The binder covers a largely helical, hydrophobic surface on its target, a BlaI/MecI/CopY family transcriptional regulator from a Saprospiraceae bacterium. Target residues Phe77, Phe78, Leu81, Tyr85, Leu94, Phe97 and Met98 line it, with charged side chains around the rim.

Target sequence: MNNLNPLEEEIMQLFWELEKAFPKEIIAYLKEPIPPYNTVLSTIRKLEKEGYLAFRRFGKSHQYYPLVKKGEYSRSFFKKLYHKYLNSDKAELLSYFMEEEDMDTEDIKKLLKSMKDKNHD

The binder is an 81-residue miniprotein that engages this surface with two helices.

Starting binder: SDEEKEEALEFIGRFVRSVAQDLFSFIDRQREEAEEKTEEAEREYRRARRAVRDALEFLRDRFLRRYGDDRIREIFRRILQ

In silico complex, binder last:
């Protein structure tokens, strides 16, 4: 999942708020300076191609809606952030906590032992 | 067991606190060291801090679901204030 540029992120934030929208509705909410319509449309199509949006056809018009939830995007962005700033051991352990839904006590014991063997605190 | 739960909670608290401290420190330092405070740089700064906060809340909720212990709420409250 790629980082969104500023326009892409503004558009996705609008889609998460509106739940579904036509491109002309999106452009009505964009902050100034408002890009040309064709730039907004091509950006929306890029987001659809990359799997962030899907659409439903209404005649010649496409109504877009998010496929990637806001929380899912935020966590993906966070993963890139912590891999950038944390050492590899800390980043790997954090990734495990972020990704494992049903972590049990035995898994934590193994991780705790692994951290004590390498570095404490 | 109860001993294992206690050890896990202590570890979770120390680890999450350490991670939060590192990430906020790096994000804040990057902002302070920027020579030019463009709108994009400030937006990226706010985005990064929000992402850390949201992720910590996500972890809090996940650990609460797994362990069902109110000490987790207090651990994360202190980290997030």
């Amino acid at each position: 999942m790629n980082n969104l540029n500023p326009l892409e992120e503004e558009i996705m934030q609008l889609f998460w708020e509106l739940e579904k929208a036509f491109p002309k509705e999106i452009i009505a909410y964009l902050k100034e300076p408002i890009p040309p319509y064709n730039t907004v449309l091509s950006t929306i199509r890029k987001l659809e191609k990359e799997g962030y949006l899907a659409f439903r056809r209404f005649g010649k018009s496409h109504q877009y809606y998010p496929l990637v939830k806001k929380g899912e995007y935020s966590r993906s962005f966070f993963k890139k952030l912590y891999h950038k700033y944390l050492n590899s051991d800390k980043a790997e352990l954090l990734s495990y906590f972020m990704e494992e839904e049903d972590m049990d006590t035995e898994d934590i014991k193994k991780l705790l032992k692994s951290m004590k063997d390498k570095n404490h605190d | 067991s109860d001993e294992e739960k206690e050890e896990a909670l202590e570890f979770i608290g120390r680890f999450v606190r350490s991670v939060a401290q590192d990430l906020f420190s790096f994000i804040d330092r990057q902002r302070e060291e920027a020579e030019e405070k463009t709108e994009e740089a400030e937006r990226e700064y706010r985005r990064a801090r929000r992402a850390v906060r949201d992720a910590l809340e996500f972890l809090r909720d996940r650990f609460l679901r797994r362990y069902g212990d109110d000490r987790i709420r207090e651990i994360f409250r202190r980290i997030l204030q």

Every structure and binding effect here is a computational prediction, with nothing measured. Each mutant of the binder is compared with the reference, the best design so far, which changes only when a mutant beats it.

Binder Glu4, in the first helix, forms a salt bridge with target Lys109. Is arginine in its place a gain, a loss or a wash?

Prediction: A wash. Arginine pairs with target Glu106 but sits near the like-charged Lys109, so the effects may cancel.

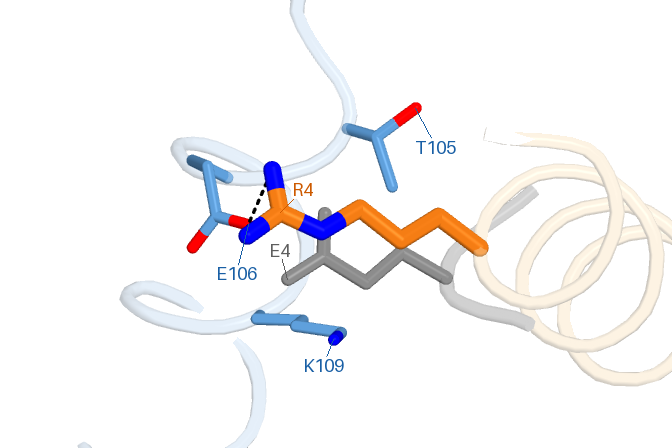
Arginine in place of Glu4 near target Glu106 and Lys109, with the old side chain gray, the new one orange and target residues blue. Throughout, dashed lines are the polar contacts of just the one model drawn; the discussion ignores those that don't recur across predictions.

In the second helix, Ala51 and Ala55 rest against target Phe77 and Phe78, respectively. What do serine in place of Ala51 and aspartate in place of Ala55 do to target engagement?

Prediction: Probably much weaker engagement. No reliable bound arrangement emerges. Burying polar groups against aromatic rings may be too costly.

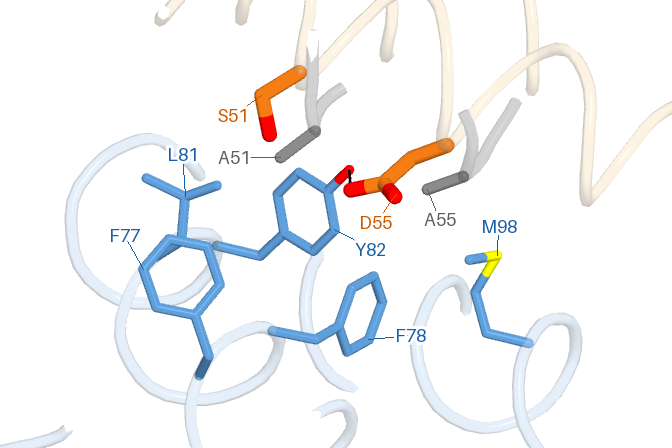
Serine 51 and aspartate 55 near target Phe77 and Phe78.

Arg43 touches target Pro6, and Ala55 target Phe78. Would you keep a mutant with glutamate in place of Arg43 and phenylalanine in place of Ala55?

Prediction: Drop it; binding suffers badly. The complex cannot be modelled with confidence. The ring may not fit, though the charge reversal could also matter.

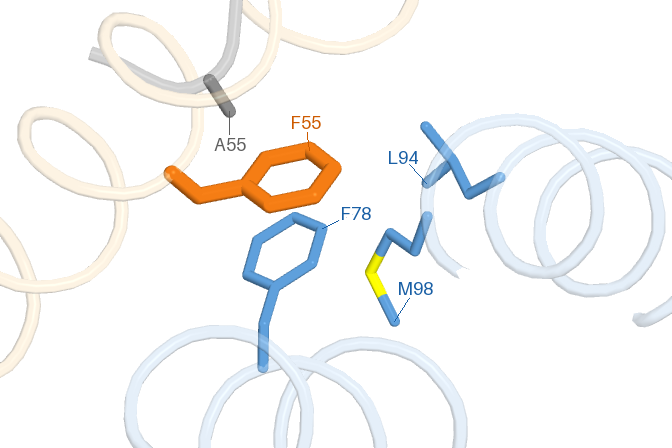
Phenylalanine in place of Ala55, near target Phe78, Leu94 and Met98.

Ile12 has no lasting target contact, while Phe63 leans on target Phe97. Phenylalanine in place of Ile12 and tyrosine in place of Phe63: gain, loss or wash?

Prediction: A wash. Both new rings touch target Phe97, apparently adding little to an already covered residue.

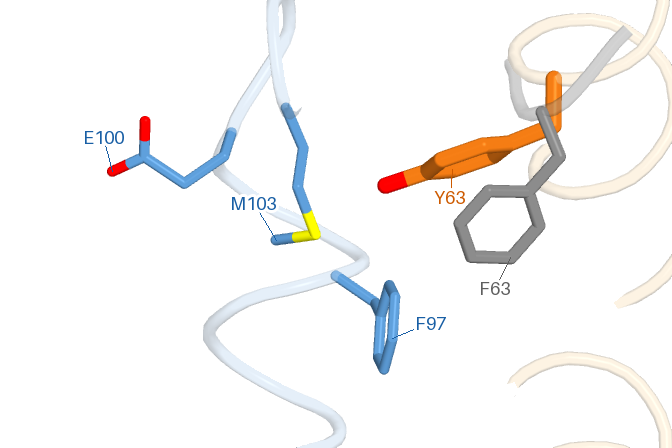
Tyrosine in place of Phe63, near target Phe97 and Met103.

Asp22 touches target Leu86 and forms a salt bridge with target Lys90. How does glutamine in its place affect engagement?

Prediction: Probably no change. Glutamine keeps the leucine contact and hydrogen-bonds to the lysine, so a neutral partner seems sufficient.

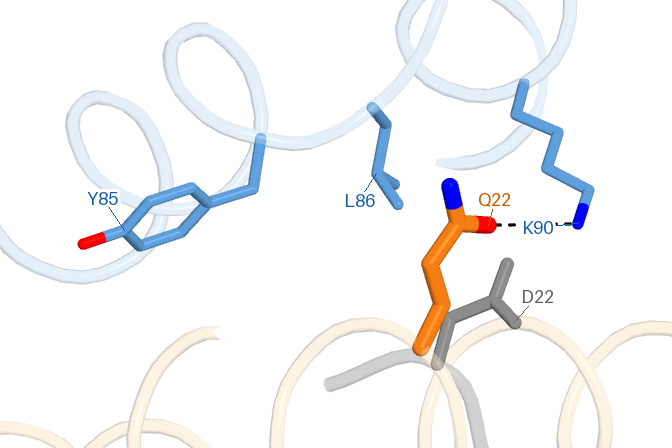
Glutamine in place of Asp22, near target Leu86 and Lys90.

Glu7 grazes target Leu112 and Lys116, while Arg62 hydrogen-bonds to the backbone of target Met98 and Glu100. Keep or drop histidine in place of Glu7 with asparagine in place of Arg62?

Prediction: Drop it; binding suffers. Histidine finds no stable partner, asparagine bonds to the backbone of target Phe97, and binder Arg66 loses a backbone bond. Either replacement could be responsible.

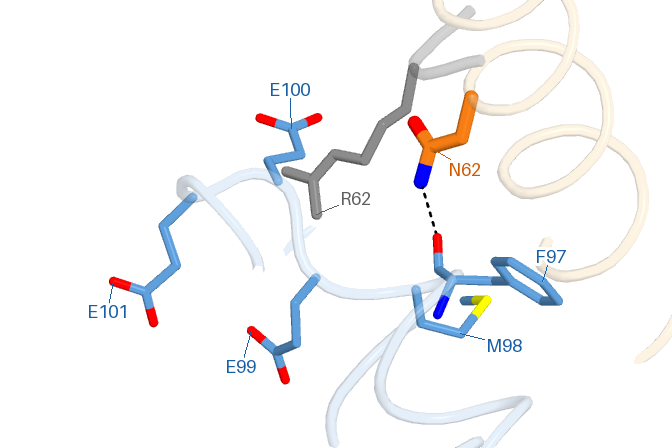
Asparagine in place of Arg62, near target Phe97, Met98 and Glu100.

Val19 sits against target Leu86 and Lys90, and Ala55 against target Phe78. Are isoleucine in place of Val19 and phenylalanine in place of Ala55 a gain, a loss or a wash?

Prediction: A large loss, with no dependable model of the complex. Phenylalanine 55 recurs in this setback, suggesting crowding, although it is never tested alone.

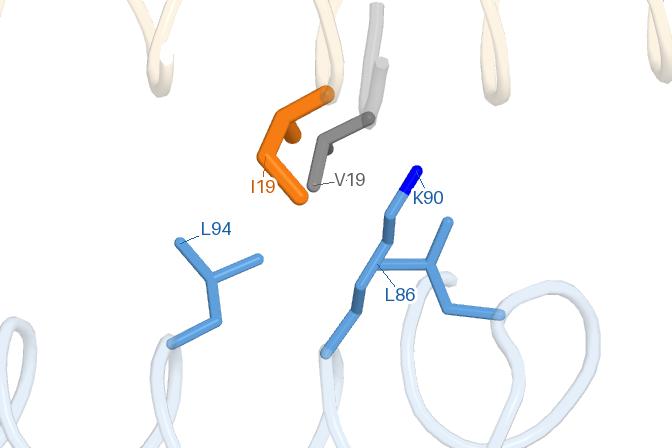
Isoleucine in place of Val19, near target Leu86, Lys90 and Leu94.

Ala51 and Ala55 still face target Phe77 and Phe78. What follows for engagement with glycine in place of both?

Prediction: Probably stronger engagement, and this becomes the reference. The glycines only brush the target, while binder Arg43 gains a salt bridge to target Glu10 and a bond to the backbone of target Pro33. Glycine usually destabilizes helices, but removing the methyl groups may let this one settle more favorably.

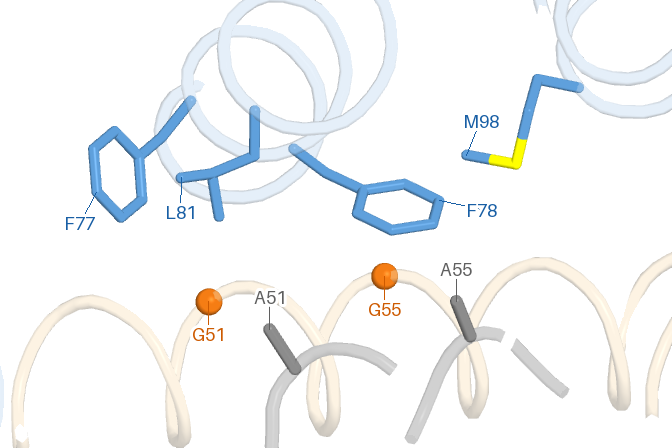
Glycines 51 and 55 near target Phe77, Phe78, Leu81 and Met98.

Glu4 now lies near the like-charged target Glu106, and Leu59 nestles against target Phe97 and Met98. Would you keep threonine in place of Glu4 with lysine in place of Leu59?

Prediction: Drop it; binding suffers greatly. Threonine touches target Thr105, and lysine bonds to the target backbone, but binder Phe11 loses target Leu93 and Phe97. Since other replacements at position 4 are tolerated, the charge amid hydrophobic residues is the likelier cause.

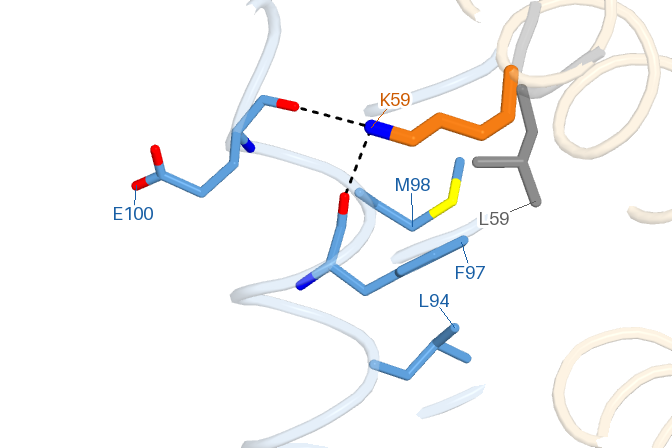
Lysine in place of Leu59, near target Leu94, Phe97 and Met98.

Ile27 contacts target Tyr85, and Arg62 bonds to the backbone of target Phe97 and Glu100. Valine in place of Ile27 and leucine in place of Arg62: gain, loss or wash?

Prediction: A wash. Valine only skims the tyrosine, and leucine rests on target Met98. The arginine's backbone bonds appear dispensable here.

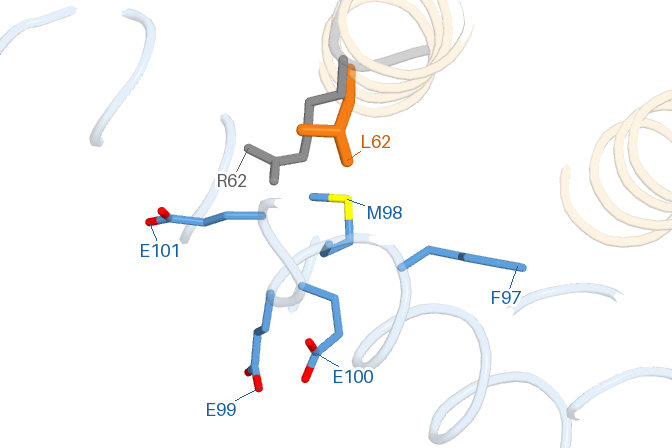
Leucine in place of Arg62, near target Phe97, Met98 and Glu100.

Leu23 fits among target Phe78, Tyr82, Tyr85 and Leu86, while Arg66 bonds to the backbone of target Met103. How does engagement respond to tyrosine in place of Leu23 and methionine in place of Arg66?

Prediction: It probably weakens sharply. Tyrosine reaches target Leu81 and Leu94 and bonds to the backbone of target Tyr82; methionine touches target Ile108 but gives up arginine's bond. A crowded pocket or that missing bond could be to blame.

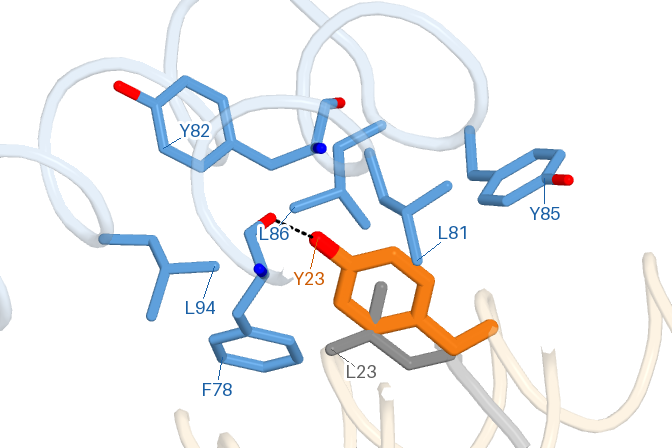
Tyrosine in place of Leu23, among target Phe78, Tyr82, Tyr85 and Leu86.

Glu4 neighbors target Glu106, and Phe15 lies against target Lys90, Leu93, Leu94 and Phe97. Keep or drop arginine in place of Glu4 with histidine in place of Phe15?

Prediction: Either way; binding hardly shifts, so the reference stands. Arginine pairs with target Asp104, and histidine moves to target Leu112. The contacts do not explain why losing the phenyl ring costs so little.

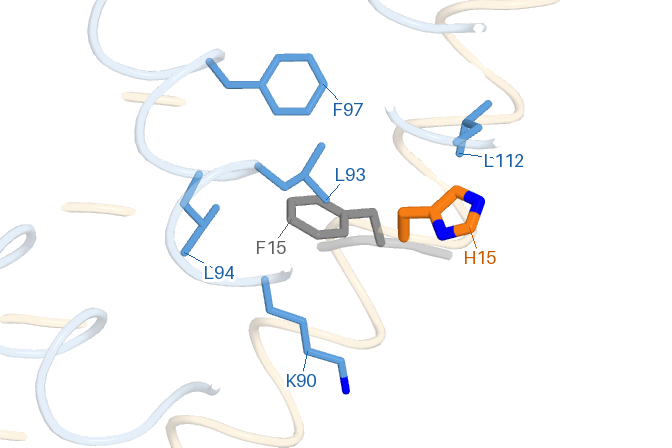
Histidine in place of Phe15, near target Leu93, Phe97 and Leu112.

Ser18 hydrogen-bonds to target Lys90, and Phe26 touches target Tyr85. Gain, loss or wash for proline in place of Ser18 and glutamine in place of Phe26?

Prediction: A wash. Proline makes no lasting contact, while glutamine stays against the tyrosine and bonds to its backbone. New contacts, including a salt bridge from binder Glu10 to target Lys116, may compensate.

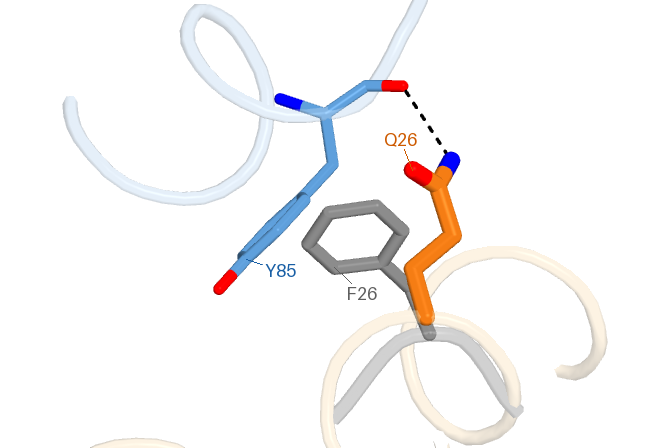
Glutamine in place of Phe26, beside target Tyr85.

Asp22 pairs with target Lys90, and Leu23 occupies the pocket by target Phe78 and Tyr82. What does glutamate in place of both mean for engagement?

Prediction: Probably far weaker engagement, with no trustworthy docking. Position 22 tolerates glutamine, so a charge buried at 23 is the stronger suspect.

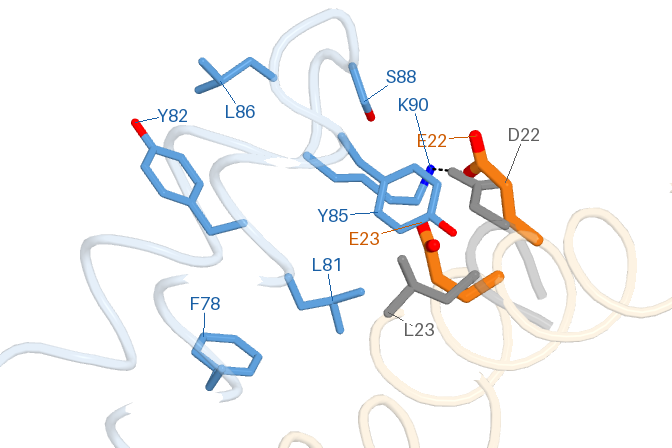
Glutamates 22 and 23 near target Phe78, Tyr82, Leu86 and Lys90.

Gln30 hydrogen-bonds to target Tyr85, and Phe58 lies against target Arg75 and Met98. Would you keep aspartate in place of Gln30 with leucine in place of Phe58?

Prediction: Keep it; binding improves, making this the reference. Aspartate retains the bond and also presses against the tyrosine, while leucine adds target Gly71 and Ser74. Either may supply a closer fit.

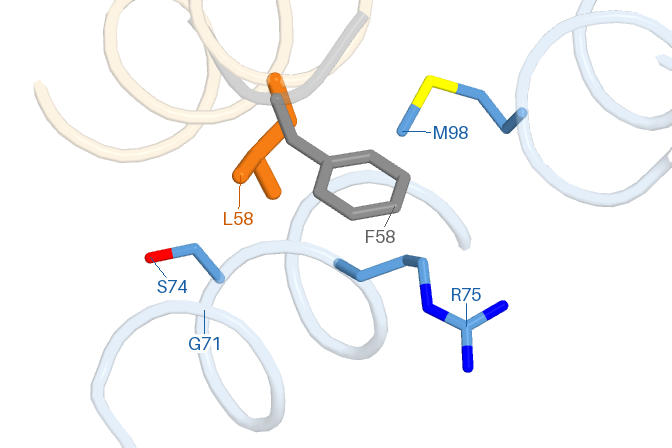
Leucine in place of Phe58, near target Gly71, Ser74, Arg75 and Met98.

Glu4 sits near target Glu106 and pairs with target Lys109, while Ser18 bonds to target Lys90. Tyrosine in place of Glu4 and valine in place of Ser18: gain, loss or wash?

Prediction: A wash. Tyrosine lies along target Thr105 and Lys109, and valine scarcely reaches the other lysine. Neither original polar link seems essential.

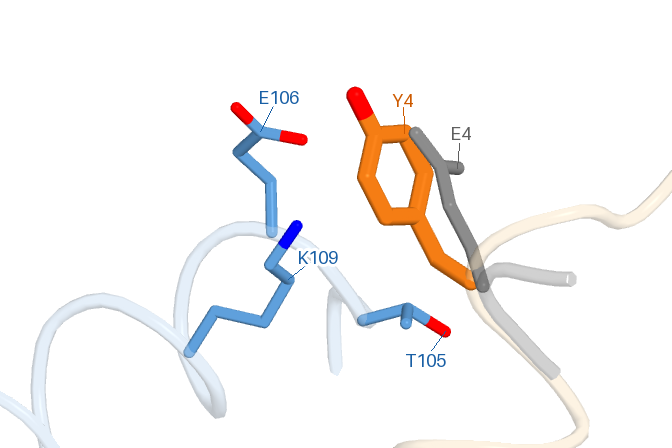
Tyrosine in place of Glu4, near target Thr105, Glu106 and Lys109.

Ala48 makes only glancing contact with target Phe77 and Leu81. What does aspartate in its place do to engagement?

Prediction: Probably stronger engagement, and the mutant becomes the reference. Aspartate sits more firmly against target Leu81, though that contact does not explain why a charge helps.

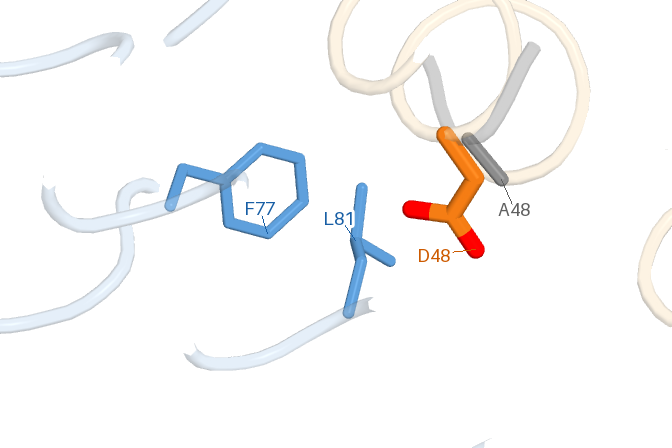
Aspartate in place of Ala48, near target Phe77 and Leu81.

Asp48 touches target Leu81, and Leu58 touches target Ser74, Arg75 and Met98. Keep or drop leucine in place of Asp48 with phenylalanine in place of Leu58?

Prediction: Drop it; binding suffers severely. The new leucine makes only faint contact, and phenylalanine misses target Ser74. Both changes disturb positions involved in earlier gains, and their effects cannot be separated.

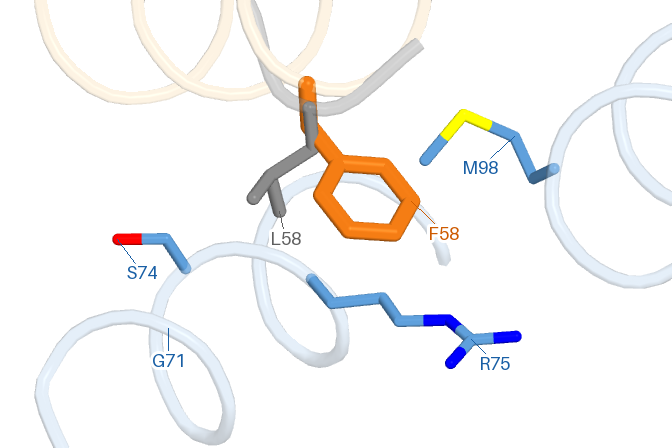
Phenylalanine in place of Leu58, near target Ser74, Arg75 and Met98.

Phe26 rests on target Tyr85. Is alanine in its place a gain, a loss or a wash?

Prediction: A wash. Alanine still reaches the tyrosine, so the ring appears unnecessary.

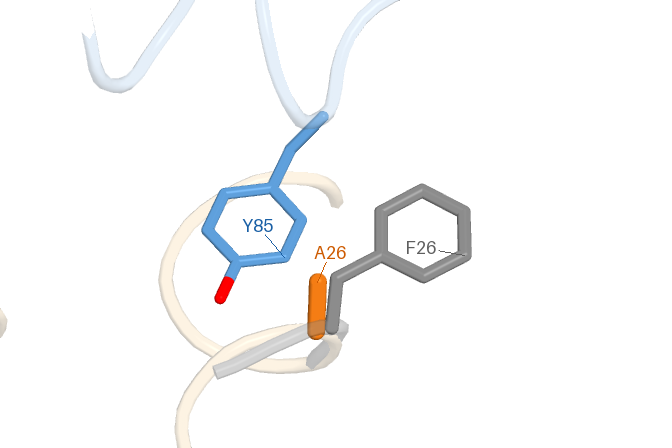
Alanine in place of Phe26, beside target Tyr85.

The best design therefore carries Asp30, Asp48, Gly51, Gly55 and Leu58. It is predicted to bind far better than the start, through a confidently modelled interface.

Final binder: SDEEKEEALEFIGRFVRSVAQDLFSFIDRDREEAEEKTEEAEREYRRDRRGVRDGLELLRDRFLRRYGDDRIREIFRRILQ

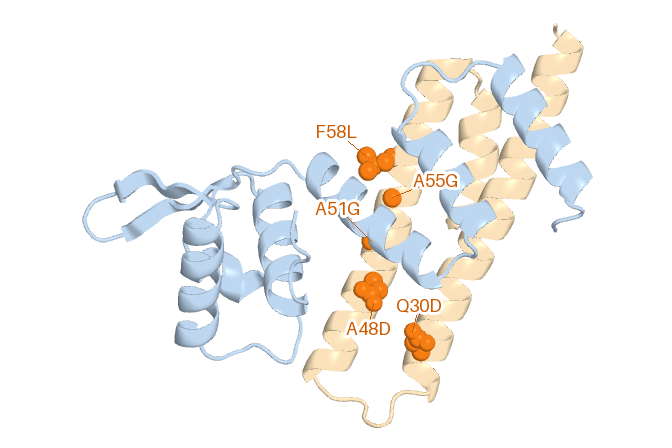
The final complex, with the target pale blue, the binder pale orange and side chains that differ from the start as orange spheres.

What does this target want? The predictions favor a hydrophobic core, with binder Leu23 in the pocket by target Phe78 and Tyr82, and binder Phe11, Phe15, Leu59 and Phe63 around target Phe97. They favor glycine at binder positions 51 and 55, aspartate at 48, and aspartate at 30 together with leucine at 58. At the edges, binder Arg43 and Arg66 supply salt bridges and backbone bonds, while binder positions 4, 18, 22 and 26 look permissive. The predictions discourage bulk or charge at 55, charge at 23 or 59, and tyrosine at 23, although each of those warnings comes from a paired replacement.